Fitting an antibody to a bacterial DUF4440 protein

The site on this bacterial DUF4440 domain-containing protein posed a problem of mixed chemistry. Its strands and neighbouring helix placed glutamates and lysines among small nonpolar patches, so a binder had to cover the greasy surface without leaving buried polar groups short of partners.

Target sequence: MSSKEEILSILEAFASTERMGSFFLDNATADFLFIRPSGNPLDAKGFENMWSSGDLVLESAEITKVHKFELLGSNAAICVFTLGSKFTYKGTQNDDLPTVTSIFKKIDEKWKVAWMQRSSGQSDMTLWNE

Starting antibody Fv: VH: QVQLQESGPGLVKPSETLSLTCTVSGFTSSYNRDHWVRQAPGKGLEWLGVIYSNGIDGYNTPFTSRLTISVDTSKNQFSLKLSSVTAADTAVYYCARVGPFFDIHWGQGTLVTVSS VL: EIVLTQSPDFQSVTPKEKVTITCRASQSVYKKLHWYQQKPDQSPKLLIKHATTLESGIPSRFSGSGSGTDFTLTINSLEAEDAATYYCQQSGILSWTFGQGTKLEIK

Predicted starting complex, target first:
Amino acid sequence: MSSKEEILSILEAFASTERMGSFFLDNATADFLFIRPSGNPLDAKGFENMWSSGDLVLESAEITKVHKFELLGSNAAICVFTLGSKFTYKGTQNDDLPTVTSIFKKIDEKWKVAWMQRSSGQSDMTLWNE
Amino acid sequence: QVQLQESGPGLVKPSETLSLTCTVSGFTSSYNRDHWVRQAPGKGLEWLGVIYSNGIDGYNTPFTSRLTISVDTSKNQFSLKLSSVTAADTAVYYCARVGPFFDIHWGQGTLVTVSS
Amino acid sequence: EIVLTQSPDFQSVTPKEKVTITCRASQSVYKKLHWYQQKPDQSPKLLIKHATTLESGIPSRFSGSGSGTDFTLTINSLEAEDAATYYCQQSGILSWTFGQGTKLEIK
């Protein structure tokens, strides 16, 4: 399995209804940051806490488009992708198509997420012609 | 209504290249994945490969040396070329487009026969 | 590579009976598993997406369950029109896999 296939498999596991909230506890570097559209950072535990409020219910998640994948030498990579998600927030159903930047590091022969930054999403797919 | 239609020769000689085009009509988003799937007579469905609108692709392992999938976004088309065909490549070939949230549309399929 | 194994390969069933078809994945596919019905000379028709979501226009007698590696398609009261071959499919980012198929016939 190539590094690209391994890294995309990590992202596919992230993009799941069962794993997203707790994903970074097991799969991220110790100094991992998630940057929210507001600019406010979360570490892996902070990201998990954001999900525990009960206000957000993820119905589905999938990677709908890979904009960029690039190995940065043998031990780092960048992947830019669109995460399609359907979720309910405080009783209101939403569809969202944010573009996400992720950086990976290879540590002890294992790929881990070192950085993830979510741009603002757009729910009206007709406006996603960029 | 989104519609997909496969087109291309129905008969291909052994050792030559099988070439098909899928034409998509109707509205679709820019977040599509385009797939080719085939089905040999009396057999199950076999995935061949995928292409995104930006040219990123993936192929089923047995086909990586013989298969090329391409996309022409200006014509809303995607294509398949399978080189060095044999009788084992005789099948109905389907195109499929998957939009966000697994919004999938299939073509009707086209039979391609590999015969002398 | 993810392998999907369906069971049974073939079943002859009486109308109005409950039919259960299973699909087992060689590794977790989470909920990214879909079920299709295919009749002779037709393209596959999506029944269930993401393991459990009934596709619009599909009769409510069809349902799906499971996650991870073990999945089930259920037809709660079989009708004559349900005679077909059924496939499970996983949808990875760069690869798909289909199960080998389950053929249902009506007695």

All structures and outcomes here came from computation rather than measurement, and real binding may differ. H: and L: mark the binder's heavy and light chains, target residues have no prefix, and numbering is sequential along each chain. Each variant was built on and compared with the reference, meaning the best design so far.

The first variant was H:G99→V/H:P100→V, in CDR-H3, where the glycine had no lasting contact and the proline rested on M125. The best guess from the model was that binding stayed about the same. H:V99 grazed E62 and H:V100 lay against T64, L97 and M125, but H:R33 lost its hydrogen bond to the I63 backbone. Gain and loss may have cancelled, and neither change was kept.

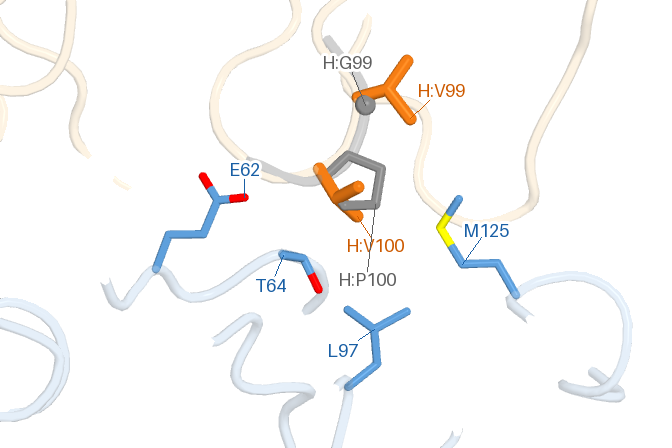
H:G99→V/H:P100→V near E62, T64, L97 and M125, with old side chains gray, new ones orange and target residues blue. Each close-up shows one of several predicted models, with close polar atoms joined by dashes; the discussion ignores those that don't recur across predictions.

L:K31→Y replaced a CDR-L1 lysine that only brushed T17 and E18. With it in place, the target was predicted to be engaged less well than by the reference. The tyrosine met S16 and S60 and hydrogen-bonded to the A61 backbone, while neighbouring L:K32 lost its bond to the A15 backbone. Accommodating the ring perhaps cost more than it supplied.

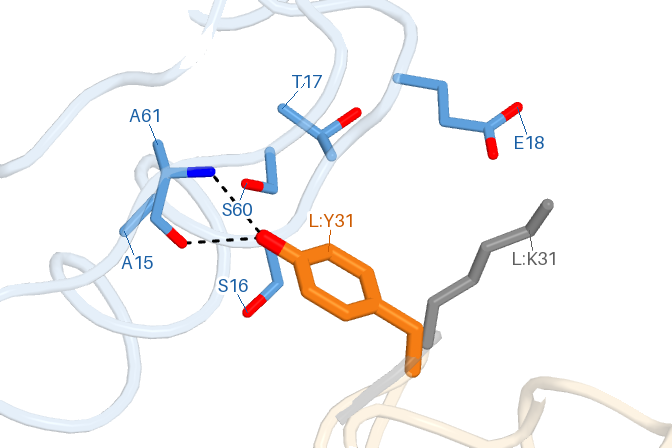
L:K31→Y with target residues A15, S16, T17, E18, S60 and A61.

H:P100→H put histidine in place of the proline on M125. This variant was expected to be far less able to bind, and could not be placed reliably on the target. Since valine had been tolerated alongside another change, histidine's larger, polar ring was a likelier problem than the loss of proline itself.

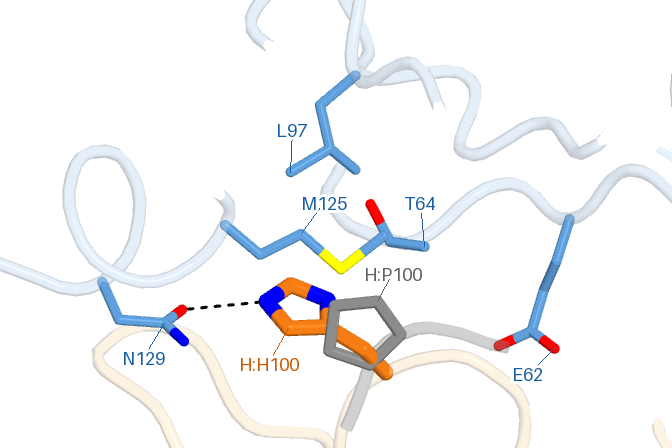
H:P100→H with target residues T64, L97 and M125.

H:Y31→M/H:F101→N exchanged two aromatics. The CDR-H1 tyrosine lay against K65, T82 and W128, while the CDR-H3 phenylalanine covered G84, S85, K86, D95 and L97 and hydrogen-bonded to E62 through its backbone. The result was modelled as a far looser binder, with no dependable binding geometry. Lost ring packing was a plausible cause, though neither change could be blamed alone.

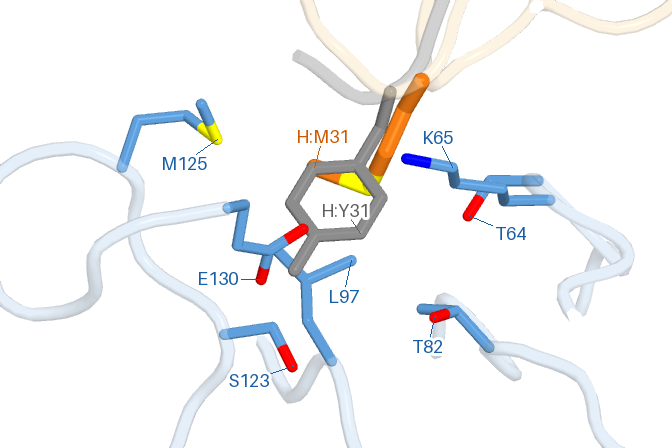
H:Y31→M with target residues T64, K65, T82 and L97.

H:R33→V/H:F101→D removed the CDR-H1 arginine that bonded to the I63 backbone, along with the ring over G84 to K86. The prediction was that binding weakened greatly, and the arrangement of the complex became uncertain. Burying aspartate near E62 and D95 could have been costly, but so could losing the arginine.

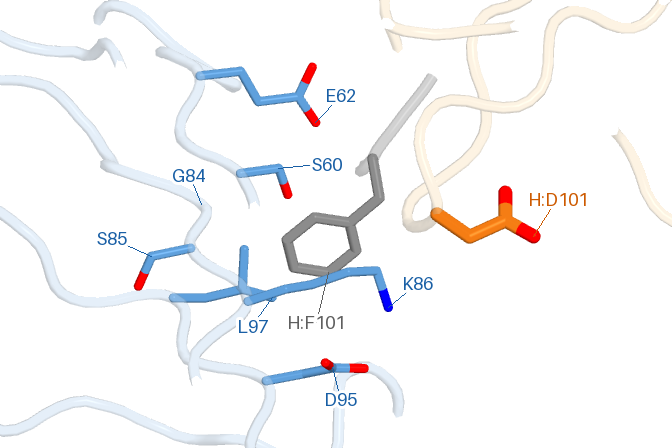
H:F101→D, laid onto the earlier design's pose, with target residues E62, K86, D95 and L97.

L:G92→S added a small side chain to a CDR-L3 glycine that skimmed E12. With serine in place, the modelled binder engaged the target better, and it became the reference. The serine itself still hardly reached E12, but L:K32 now packed against that glutamate and L:L94 against E5. The benefit seemed indirect, perhaps from restraining a flexible loop.

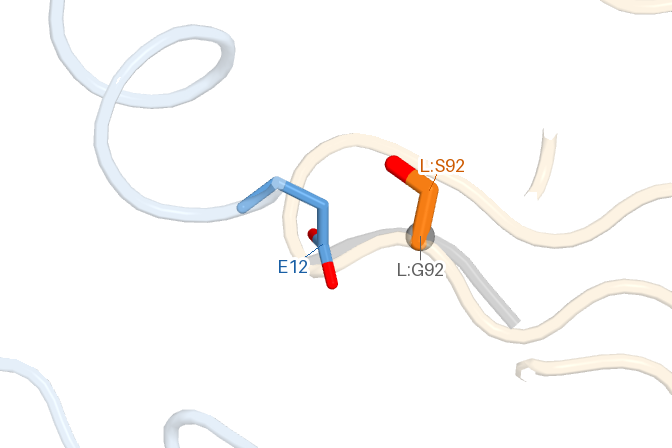
L:G92→S beside target residue E12.

L:Y30→W enlarged a CDR-L1 ring that now lay across E12, A13, S16, E18 and R19. The variant was predicted to be less able to bind. Tryptophan kept these partners except E12, while H:F27 reached N129 and H:R33 formed a salt bridge with E62. The bulkier ring may have shifted the binder, although the contacts did not clearly explain the decline.

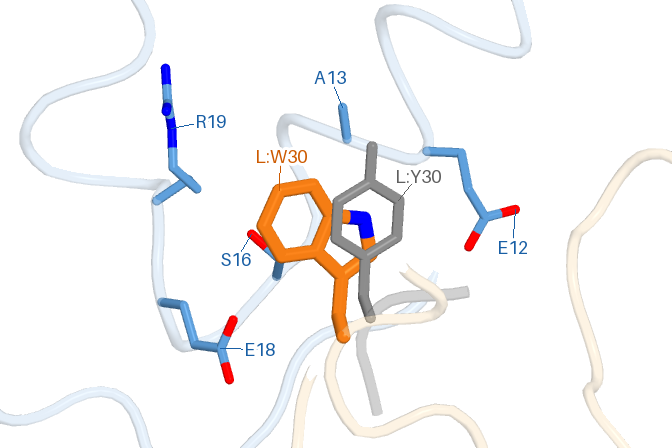
L:Y30→W with target residues E12, A13, S16, E18 and R19.

H:S29→T added a methyl group to a CDR-H1 serine in marginal contact with N129. The resulting binder was computed to be about as tight as the reference, which was retained. Threonine found no stable partner, suggesting that this peripheral position contributed little.

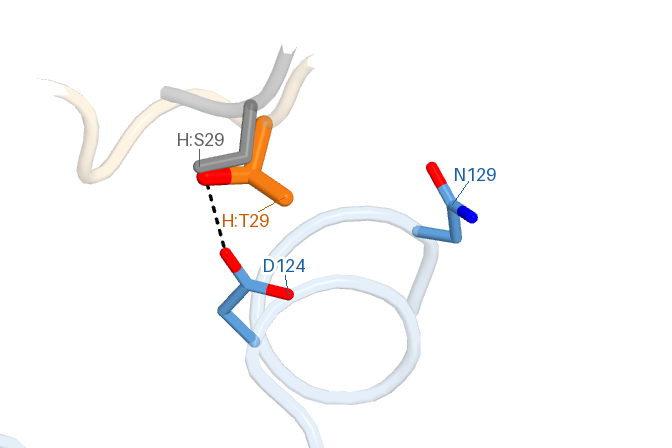
H:S29→T with target residues D124 and N129.

L:K32→H replaced a CDR-L1 lysine that packed and formed a salt bridge with E12, and hydrogen-bonded to the backbones of E12 and A15. The expectation from the model was much weaker binding. Histidine turned to S16 instead and L:Y30 lost A13, which new contacts from H:R33 to E62 and L:L94 to S9 did not offset. Shorter and mostly neutral, histidine probably could not serve the glutamate and nearby carbonyls.

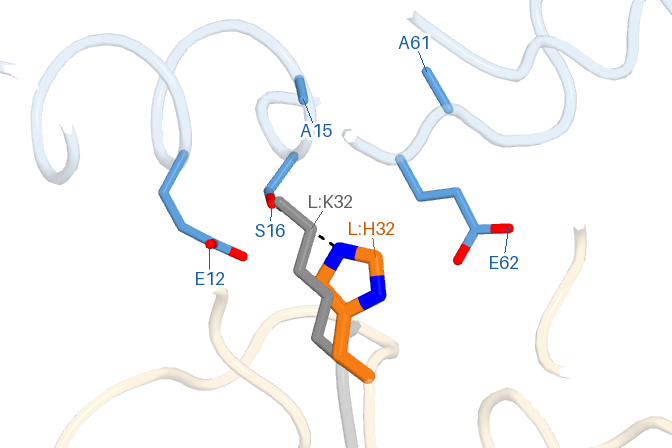
L:K32→H with target residues E12, A15 and S16.

H:F101→Q changed only the ring covering G84, S85, K86, D95 and L97. With glutamine there, predicted engagement was far worse, and no convincing placement emerged. This isolated the phenylalanine's importance: a flexible amide apparently could not replace a flat ring over the space left by glycine G84.

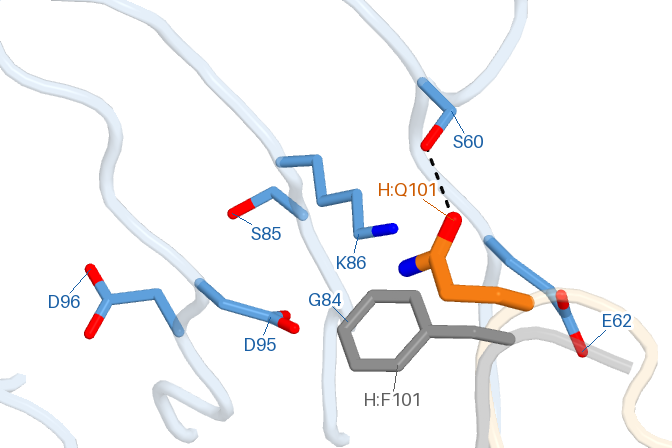
H:F101→Q with target residues E62, G84, S85, K86 and D95.

H:F101→Y/H:D103→F added a hydroxyl to that same ring and replaced a CDR-H3 aspartate that had no persistent target contact. The pair was expected to leave the binder far less able to bind. The complex was too uncertain to interpret, so crowding by the hydroxyl and a change in loop shape both remained possible.

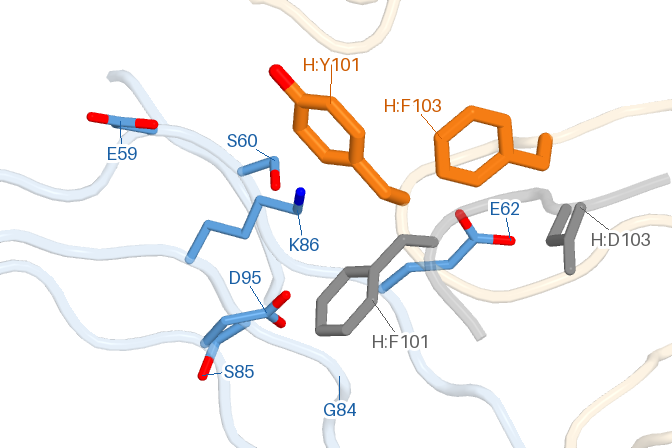
H:F101→Y/H:D103→F with target residues S60, E62, G84, K86 and D95.

H:F102→K put a charge in place of a CDR-H3 ring that scarcely touched E62. The result was a far looser binder in the prediction, without a trustworthy orientation. So little direct contact did not explain the loss; the ring may have supported the loop that presented H:F101.

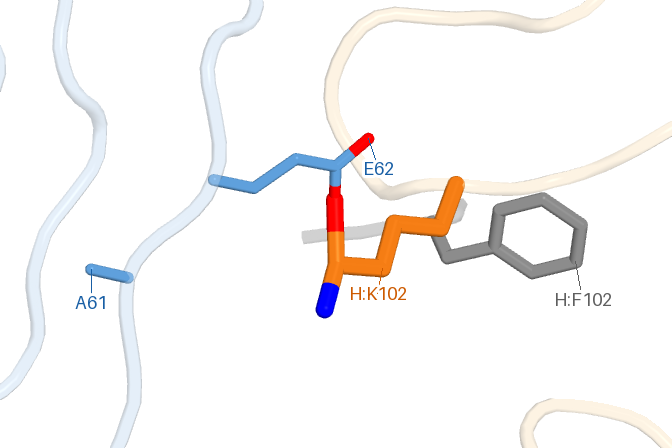
H:F102→K with target residues A61 and E62.

H:S53→D/L:K32→R altered a CDR-H2 serine hydrogen-bonded to K65 and the lysine holding E12 and A15. Binding was predicted to strengthen, and both changes entered the reference. Aspartate formed a salt bridge with K65, while arginine kept the E12 interactions without the A15 bond. H:Y31 and H:P100 settled onto T64 and L:S92 hydrogen-bonded to E12, though H:R33 released I63. Better charge pairing was a likely reason, but the credit could not be divided.

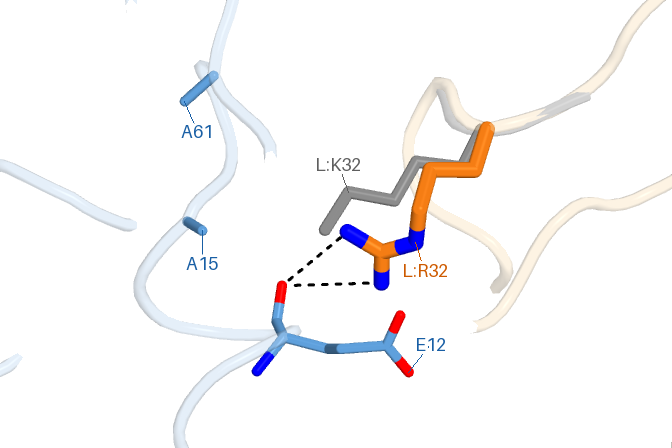
L:K32→R with target residues E12, A15 and A61.

H:F101→V/L:I93→L shrank the side chain on G84, S85, K86 and L97 and reshaped a CDR-L3 residue nestled against L8, E12 and I63. With both in place, computed engagement was far worse, and the binder's position was unresolved. Both residues stayed hydrophobic, suggesting that shape mattered at one or both sites.

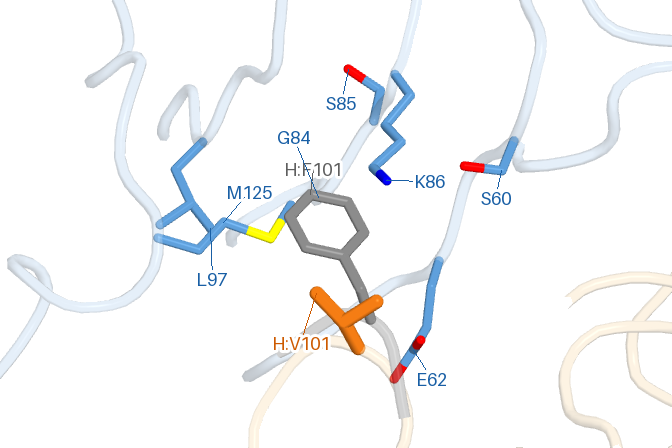
H:F101→V with target residues G84, S85, K86 and L97.

H:Y52→M replaced a CDR-H2 tyrosine with no consistent hold on the target. This variant was expected to be better able to bind and became the reference. Methionine lay against K65 and V66, and H:R33 packed against T64 and bonded to its backbone, while H:N54 lost packing with K65 and L:L94 with E5. The flexible chain probably reached a surface that the rigid ring could not.

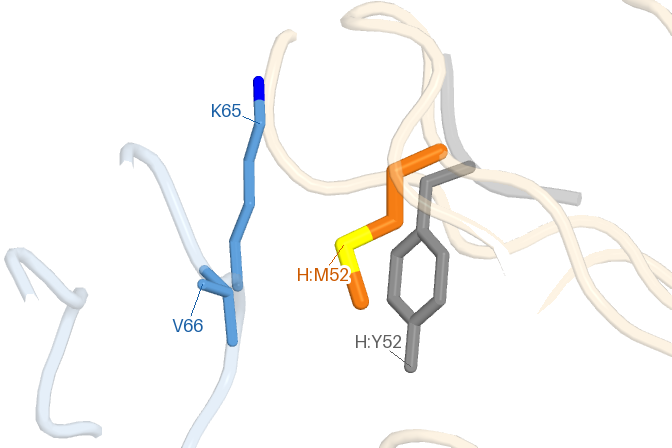
H:Y52→M with target residues K65 and V66.

H:F101→Y/L:H50→S added a hydroxyl to the ring over G84 to K86 and shortened a CDR-L2 histidine that lightly touched E62. The resulting binder was modelled as looser than the reference. Tyrosine hydrogen-bonded to the S85 and D96 backbones, but serine made no regular contact, H:Y31 lost T64, and H:P100 lost T64 and L97. The hydroxyl may have displaced nearby packing, though removing the histidine could also have mattered.

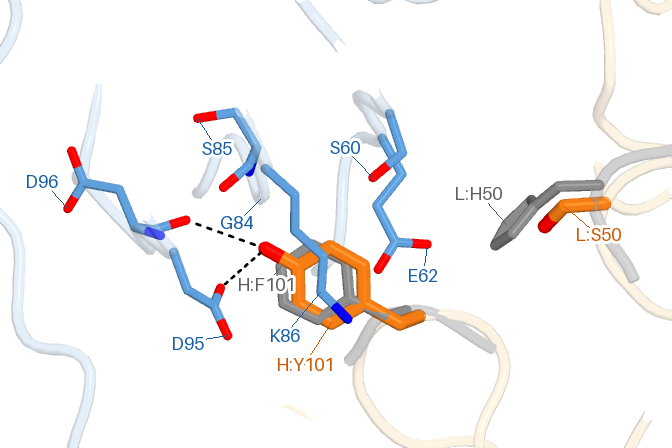
H:F101→Y/L:H50→S with target residues E62, G84, S85, K86 and D96.

The best design overall carried H:Y52→M/H:S53→D/L:K32→R/L:G92→S. It was predicted to bind far better than the start, with a confidently modelled interface.

Final sequence: VH: QVQLQESGPGLVKPSETLSLTCTVSGFTSSYNRDHWVRQAPGKGLEWLGVIMDNGIDGYNTPFTSRLTISVDTSKNQFSLKLSSVTAADTAVYYCARVGPFFDIHWGQGTLVTVSS VL: EIVLTQSPDFQSVTPKEKVTITCRASQSVYKRLHWYQQKPDQSPKLLIKHATTLESGIPSRFSGSGSGTDFTLTINSLEAEDAATYYCQQSSILSWTFGQGTKLEIK

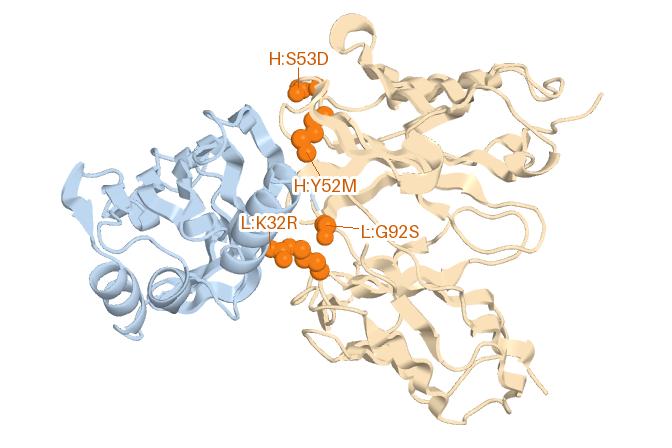
The final complex, with the target pale blue, the binder pale orange and the changed side chains as orange spheres.

The predictions favored a binder with phenylalanine at H:101, lying over G84 to K86 and L97, flanked by a compact nonpolar residue at H:100 and phenylalanine at H:102. Along T64 to V66, they favored packing from H:Y31, H:I56 and a flexible methionine at H:52, with H:R33 and H:N54 bonding to the target backbone. Around the helix, the preferred design used tyrosine at L:30, serine at L:92 and aliphatic side chains at L:93 and L:94. A long cation at L:32 facing E12 and an acid at H:53 facing K65 matched the site's charges, although the acid was never tested alone.

The changes to avoid were replacing H:F101, putting histidine at H:100 or L:32, putting lysine at H:102, and adding bulk at L:30 or L:31. New contacts alone did not ensure better predicted binding, which came from modest changes that preserved the aromatic anchor and the hold on E12.